User: A lone arginine stands among the leucines, valines and prolines of a mostly helical patch on a DUF559 domain-containing protein from Sphingomonadales. What suits a binder to this target?

The target sequence is: MTLPEVLLWQLLKSRPTGLKFRKQHPIGDLVADFYCDATKTVIEVDGVVHDLGTQPESDLKRDTVLRARGYRVVRIPAVEVLRDPTAMVEAILAACHSAPPPSALRAATSPGGGGS

The starting nanobody is: QVQLVESGGGLVQPGGSLRLSCAASGSSSDIIATGWYRQAPGKQRELVAHIFTPGTTNYADSVKGRFTISRDNAKNTVYLQMNSLKPEDTAVYYCNEAEINENAAGSSDLLSPKSWGQGTQVTVSS

Predicted structure:
Amino acid sequence: MTLPEVLLWQLLKSRPTGLKFRKQHPIGDLVADFYCDATKTVIEVDGVVHDLGTQPESDLKRDTVLRARGYRVVRIPAVEVLRDPTAMVEAILAACHSAPPPSALRAATSPGGGGS
Amino acid sequence: QVQLVESGGGLVQPGGSLRLSCAASGSSSDIIATGWYRQAPGKQRELVAHIFTPGTTNYADSVKGRFTISRDNAKNTVYLQMNSLKPEDTAVYYCNEAEINENAAGSSDLLSPKSWGQGTQVTVSS
Repeated sequence: MTLPEVLLWQLLKSRPTGLKFRKQHPIGDLVADFYCDATKTVIEVDGVVHDLGTQPESDLKRDTVLRARGYRVVRIPAVEVLRDPTAMVEAILAACHSAPPPSALRAATSPGGGGS
Repeated sequence: QVQLVESGGGLVQPGGSLRLSCAASGSSSDIIATGWYRQAPGKQRELVAHIFTPGTTNYADSVKGRFTISRDNAKNTVYLQMNSLKPEDTAVYYCNEAEINENAAGSSDLLSPKSWGQGTQVTVSS
């Protein structure tokens, strides 16, 4: 784990608000930096981007696959974790406790189920 | 320029305690973290602990539960309380201050060390 991930994990492992988080969690062919099963929320820590040549298209494909499988995706800037990891955890928790993440479509009767 | 002075090292028996101090002279608003590192003879320098500006801490696995890093902002001093000391804790301990590396390409190289102290010797005799 990177330093920002270590700092986040120190806070997430305590089960804030009763939520259990997993680190380095496999989801199909992907490995999520953190994952909350109760809310089907994937947390990704993003590094500093200096150049438009970075592969944002790869990130979009990853997010699309995860969302199609019914996961929420929350992206946290690594630099912000160093500046204030408690605020980043609060943002993660707010996302976990909100209604299912906005997506183009959701299942009418079952949040987090097989929506399309 | 920030100057760092480590103090508080010494010789202790196994199970003993020491408190190291890292006093900074001068100030820089760009510092995000202060770290303690150690280097035993014939080994590479390794991280012991970090304390970040908001008060967040991080420890090496080998010292978790035994060492505590803390900061007194009024004295501009960072402490390392070392309890339950073991012979394998024998090393020269260094402190440093670091900024965010704004040119980092990824999340793994986000700290840019600015200053190191001269080190303080800790010896735990078995």

Reply: We can compare mutations one by one, numbering each chain sequentially rather than by an antibody scheme. Every structure and binding change here comes from a prediction model, not from measurement. The starting nanobody, our current lead, has no reliably predicted position on the target.

User: Is the variant taking the binder's asparagine 103 to histidine better, worse or the same?

Reply: The same, by prediction. This CDR3 mutation swaps an amide for a polar ring, but the model still cannot place the nanobody, so there are no contacts to interpret.

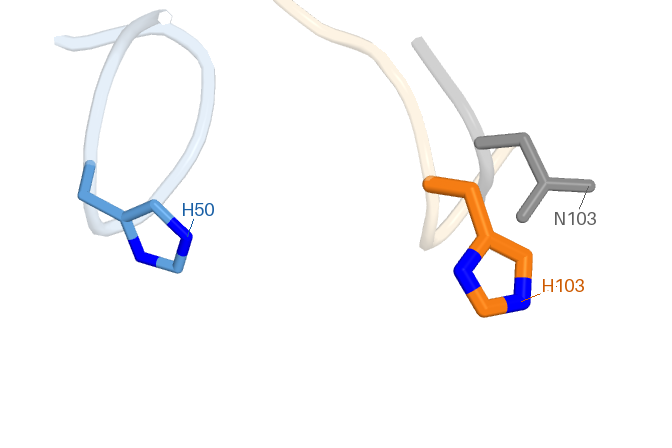
Asparagine 103 to histidine with target His50, showing the old side chain in gray, the new one in orange and the target in blue. In every panel, a dashed line is a polar contact in that particular model; the discussion ignores those that don't recur across predictions.

User: With asparagine 103 to aspartate, would the binder hold on more firmly?

Reply: No, it is expected to hold about as firmly as before. A negative charge leaves the placement just as uncertain, and the starting sequence remains the current lead.

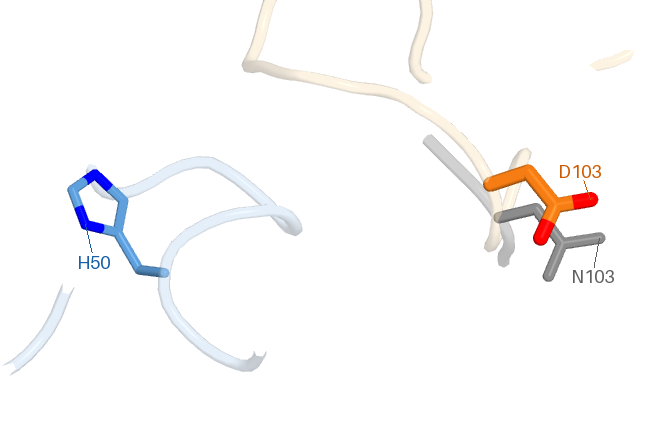
Asparagine 103 to aspartate, with target His50.

User: Is threonine 56 to leucine likely to strengthen binding?

Reply: Yes, the predicted gain is large. The nanobody now adopts a definite position, with Leu56 of CDR2 nestled against the target's Leu7, Gln10, Leu11 and Pro85. Threonine is short and carries a hydroxyl, whereas leucine offers a longer, purely hydrocarbon side chain. Burying it against this largely nonpolar surface plausibly anchors the complex. This variant becomes the current lead.

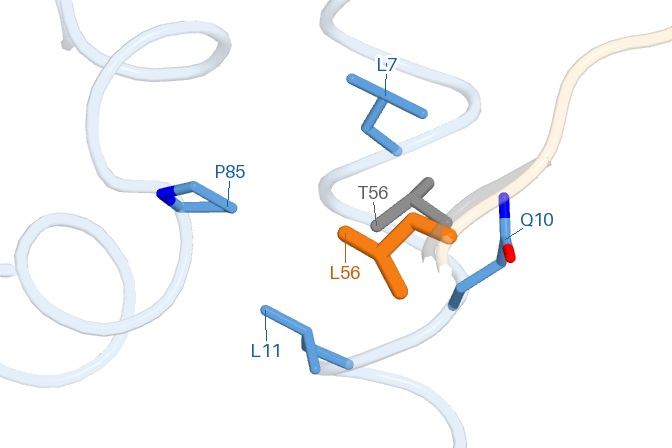
Threonine 56 to leucine, the two binders overlaid, with target Leu7, Gln10, Leu11 and Pro85.

User: Tell me whether phenylalanine 52 to valine affects binding.

Reply: It seems to: predicted binding weakens. Phe52, also in CDR2, rests on the target's Leu3 and Leu7, while valine reaches only Leu7. Both side chains are hydrophobic, so the smaller one probably just covers too little of the helix.

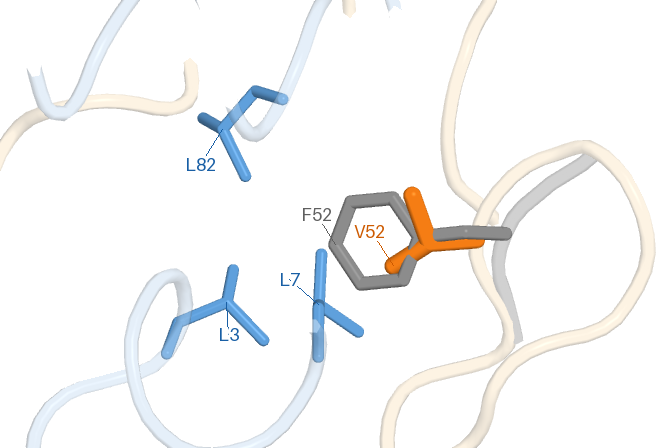
Phenylalanine 52 to valine, with target Leu3, Leu7 and Leu82.

User: What happens if we go with phenylalanine 52 to tyrosine?

Reply: Binding gets weaker in the model. Tyrosine keeps the contacts with target Leu3 and Leu7, but the binder's Asn58 loses touch with target Val6. The added hydroxyl may sit awkwardly among the leucines and nudge the neighboring packing, so keeping a ring is apparently not enough.

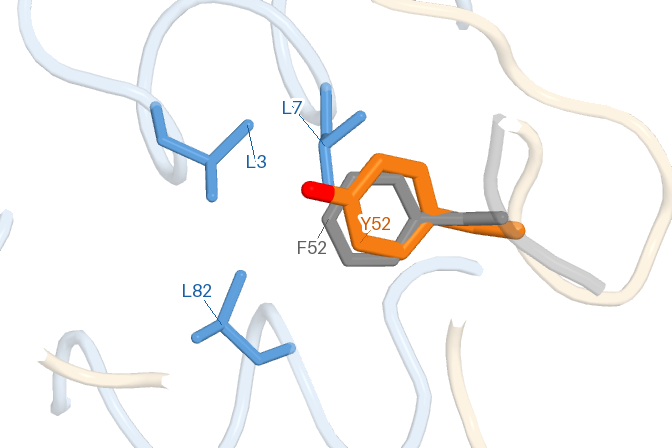
Phenylalanine 52 to tyrosine, with target Leu3, Leu7 and Leu82.

User: What is your best estimate for leucine 56 to tryptophan: does it strengthen, weaken or preserve binding?

Reply: It weakens it greatly, by this estimate. Leucine fits against the target's Leu7, Gln10, Leu11 and Pro85, but with tryptophan the model no longer settles on a placement. The rigid double ring is probably too bulky for that space.

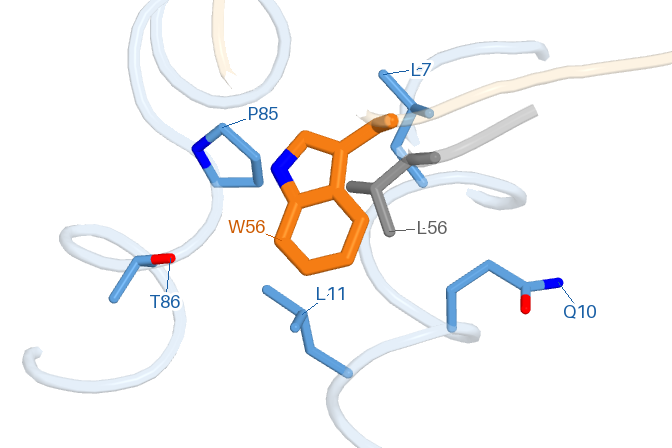
Leucine 56 to tryptophan, with target Leu7, Gln10, Leu11, Pro85 and Thr86.

User: Is leucine 110 to glycine better, worse or the same as the current lead?

Reply: Worse, according to the prediction. Leu110 in CDR3 lies against the target's Pro4 and Leu82. Glycine only grazes Leu82, and the binder's neighboring Leu111 comes away from that residue too. Removing the side chain likely uncovers nonpolar surface and may loosen the loop.

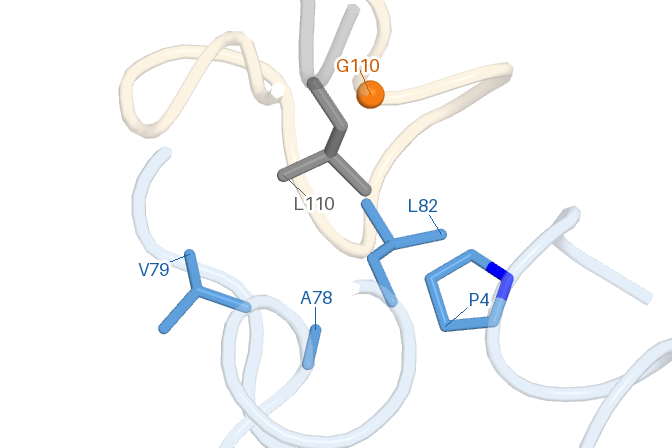
Leucine 110 to glycine, with target Pro4, Ala78, Val79 and Leu82.

User: Would isoleucine 100 to glutamine give a firmer hold?

Reply: No, the modelled hold is less firm. Ile100 in CDR3 touches the target's Val79, Leu82 and Arg83. Glutamine stays against Val79 and forms a hydrogen bond to its backbone, but gives up the other two, and binder Leu111 loses target Leu82. The hydrogen bond apparently does not repay the lost packing.

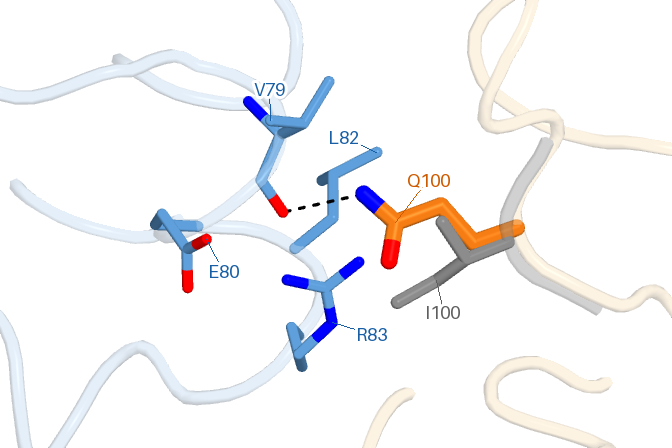
Isoleucine 100 to glutamine, with target Val79, Glu80, Leu82 and Arg83.

User: Is isoleucine 100 to leucine likely to strengthen binding?

Reply: Yes, the prediction improves. Leucine meets the same target residues, Val79, Leu82 and Arg83, while the binder's Leu110 gains a contact with Val79. Leucine branches farther from the backbone than isoleucine, which may let the loop settle more snugly while staying hydrophobic. The current lead now carries Leu56 and Leu100.

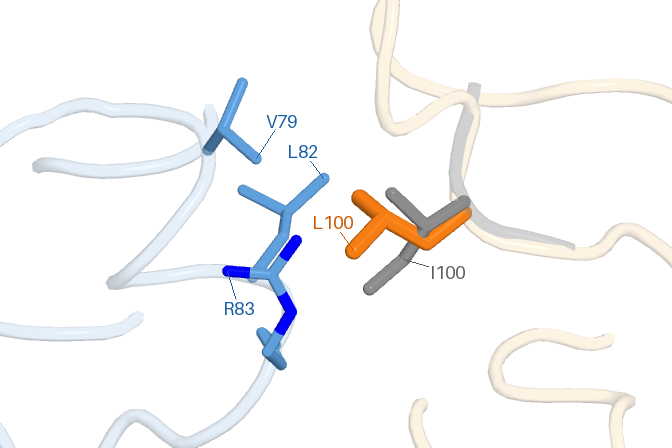
Isoleucine 100 to leucine, with target Val79, Leu82 and Arg83.

User: Tell me whether leucine 110 to valine changes how the binder binds.

Reply: It seems to: computed binding weakens sharply. Valine keeps the target's Pro4 and Leu82 but trades Val79 for Ala78. Elsewhere, binder Leu111 leaves Leu82, while binder Ala105 and Ser107 pick up the target's His50 and Pro4, respectively. The loop may be rearranging around a side chain that is too short, though the contacts alone do not explain so large a drop.

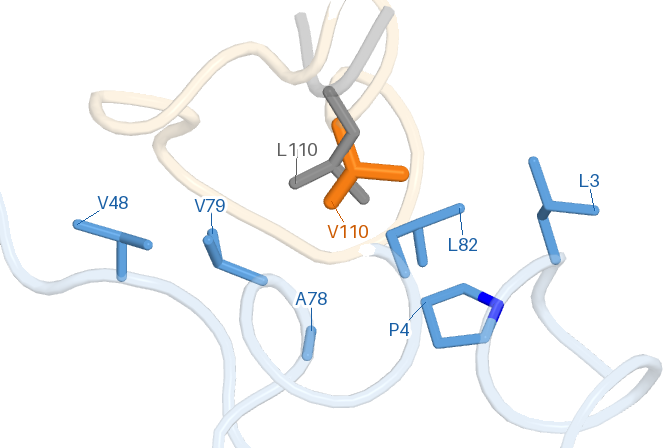
Leucine 110 to valine, with target Pro4, Ala78, Val79 and Leu82.

User: What happens to binding with leucine 56 to phenylalanine?

Reply: It is predicted to get much weaker. Leucine's contacts with target Leu7, Gln10, Leu11 and Pro85 give way to an uncertain placement, as with tryptophan. The two results suggest that this spot needs leucine's size and shape as well as its hydrophobicity.

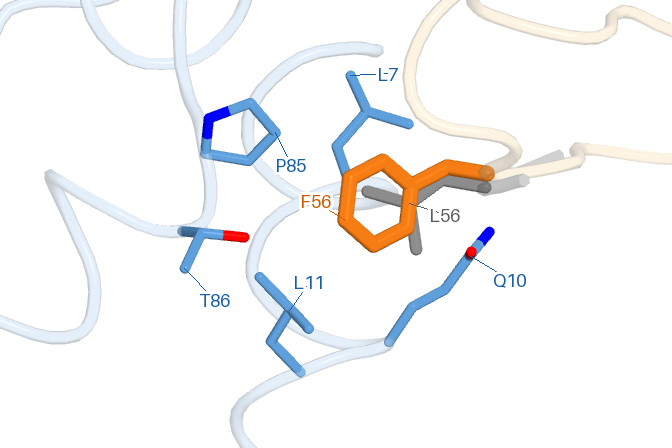
Leucine 56 to phenylalanine, with target Leu7, Gln10, Leu11, Pro85 and Thr86.

User: Would you estimate that leucine 111 to tryptophan strengthens, weakens or preserves binding?

Reply: It weakens it severely, by this estimate. Leu111 in CDR3 leans on the target's Leu82, and with tryptophan there the whole complex becomes uncertain. Several binder side chains gather around Leu82, so a large ring may crowd them.

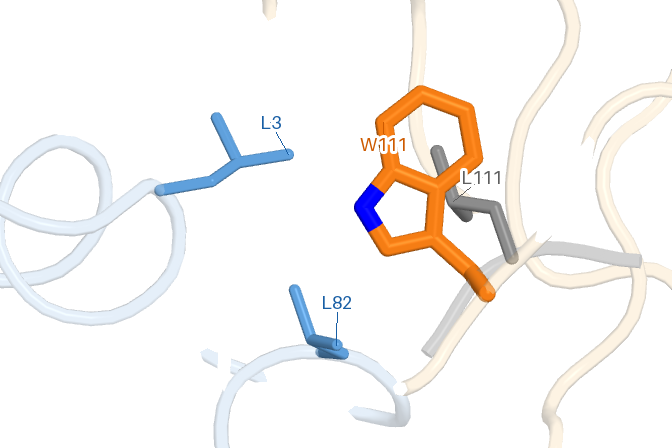
Leucine 111 to tryptophan, with target Leu3 and Leu82.

User: Does leucine 110 to alanine come out better, worse or the same?

Reply: Far worse, in the model. Alanine loses the target's Pro4 and Val79 and only brushes Leu82, which binder Leu111 also leaves. The binder's Glu102 and Ala105 now meet Val79, apparently without compensating. As with glycine and valine, the side chain seems too short to fill the space.

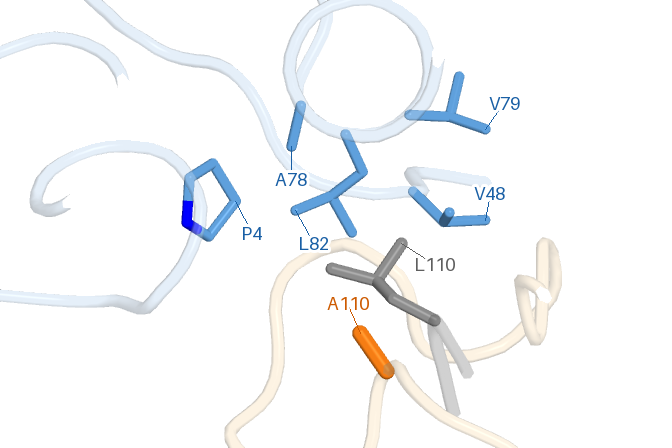
Leucine 110 to alanine, with target Pro4, Ala78, Val79 and Leu82.

User: If the binder had glycine 106 to glutamate, would it grip more firmly?

Reply: No, the predicted grip is about the same. Gly106 in CDR3 skims the target's Val49, and glutamate skims Val48 instead. The position seems peripheral, so the charge can probably stay in water. The current lead keeps glycine.

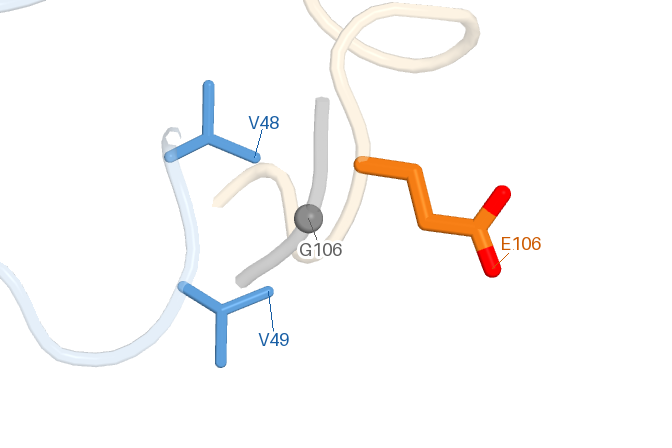
Glycine 106 to glutamate, with target Val48 and Val49.

User: Is phenylalanine 52 to methionine likely to strengthen binding?

Reply: No, the prediction is that it weakens it. Methionine keeps target Leu7 and reaches Leu82, but lets go of Leu3. Together with valine and tyrosine, this suggests a preference for a broad, flat, wholly nonpolar ring, which a flexible chain imitates poorly.

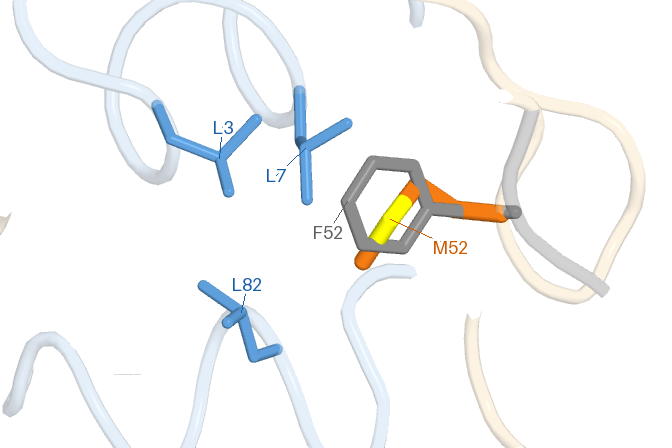
Phenylalanine 52 to methionine, with target Leu3, Leu7 and Leu82.

User: Tell me whether leucine 110 to phenylalanine affects binding.

Reply: It doesn't appear to, in the prediction. Phenylalanine retains the target's Pro4, Val79 and Leu82 and adds Ala78, so a hydrophobic side chain at least as long as leucine seems to suffice. Binder Leu111 loses Leu82 here too, so that loss alone is unlikely to explain the earlier declines. The current lead keeps Leu110.

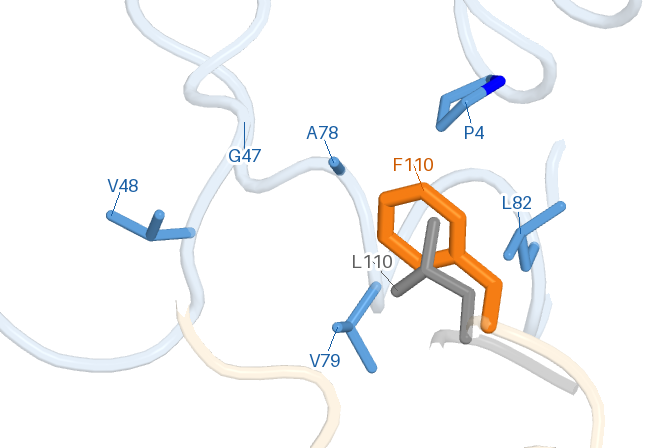
Leucine 110 to phenylalanine, with target Pro4, Ala78, Val79 and Leu82.

User: What happens if we take proline 54 to tyrosine?

Reply: Predicted binding improves. Pro54 in CDR2 makes only glancing contact with the target's Pro85. Tyrosine lies against both Pro85 and Leu82 and forms a hydrogen bond to the backbone of Leu82, while binder Leu110 gains target Ala78. Unlike glutamine at 100, it adds a hydrogen bond along with more packing, which may explain the benefit. Tyr54 joins the current lead.

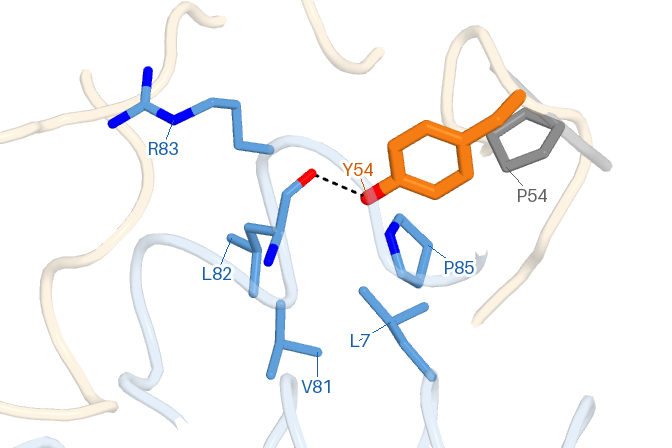
Proline 54 to tyrosine, with target Leu7, Val81, Leu82, Arg83 and Pro85.

User: By your best estimate, does isoleucine 32 to proline strengthen, weaken or preserve binding?

Reply: It weakens it, by this estimate. Ile32 in CDR1 lightly touches the target's Leu82 and Arg83, whereas proline makes no lasting contact. Binder Leu111 gains target Leu3, but binder Asn58 loses target Val6. Proline constrains the backbone and cannot donate a backbone hydrogen bond, so it may shift the surrounding loops. Ile32 stays.

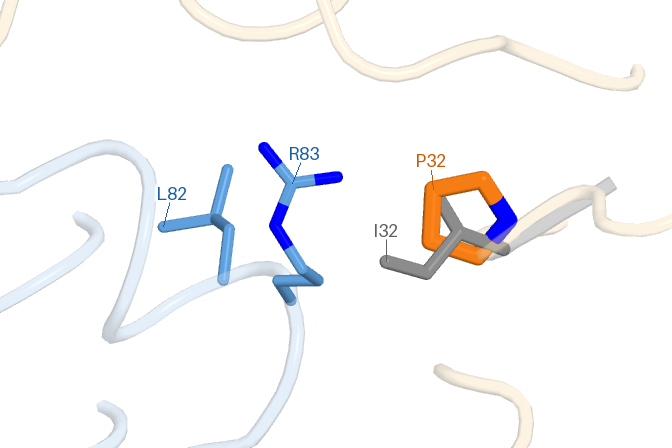
Isoleucine 32 to proline, with target Leu82 and Arg83.

User: Which design is best overall?

Reply: The one combining threonine 56 to leucine, isoleucine 100 to leucine and proline 54 to tyrosine. It is predicted to bind far better than the start, although confidence in its interface is only moderate.

Its sequence is: QVQLVESGGGLVQPGGSLRLSCAASGSSSDIIATGWYRQAPGKQRELVAHIFTYGLTNYADSVKGRFTISRDNAKNTVYLQMNSLKPEDTAVYYCNEAELNENAAGSSDLLSPKSWGQGTQVTVSS

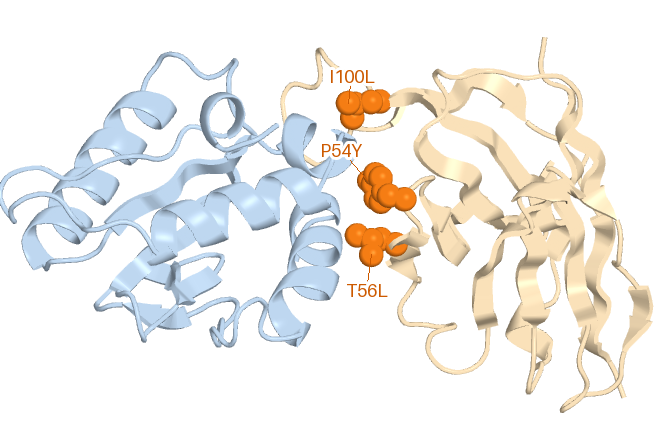
The whole final complex, with the target in pale blue, the binder in pale orange and the side chains that differ from the start as orange spheres.

User: So what does this target want from a binder?

Reply: The predictions favor well-fitted hydrophobic side chains over its helical patch, especially around target Leu82. In the binder's CDR2, they favor leucine at 56 against Leu7, Gln10, Leu11 and Pro85, phenylalanine at 52 across Leu3, Leu7 and Leu82, and tyrosine at 54 for packing plus a hydrogen bond. In CDR3, they favor leucine at 100 against Val79, Leu82 and Arg83, leucine or phenylalanine at 110 between Pro4 and Leu82, and leucine at 111.

Other modelled contacts complete the site, though no variant tests them directly. Binder Glu102 forms a salt bridge with the target's lone arginine, Arg83, and the backbone of binder Thr57 hydrogen-bonds to target Gln10. Binder Asn58 rests on target Leu3 and Val6, and binder Ser107 on target Thr2.

The predictions argue against aromatic rings at 56, tryptophan at 111, short side chains at 110, proline at 32, and valine, tyrosine or methionine at 52. They also disfavor a polar side chain like glutamine at 100, where a hydrogen bond comes at the cost of hydrophobic packing.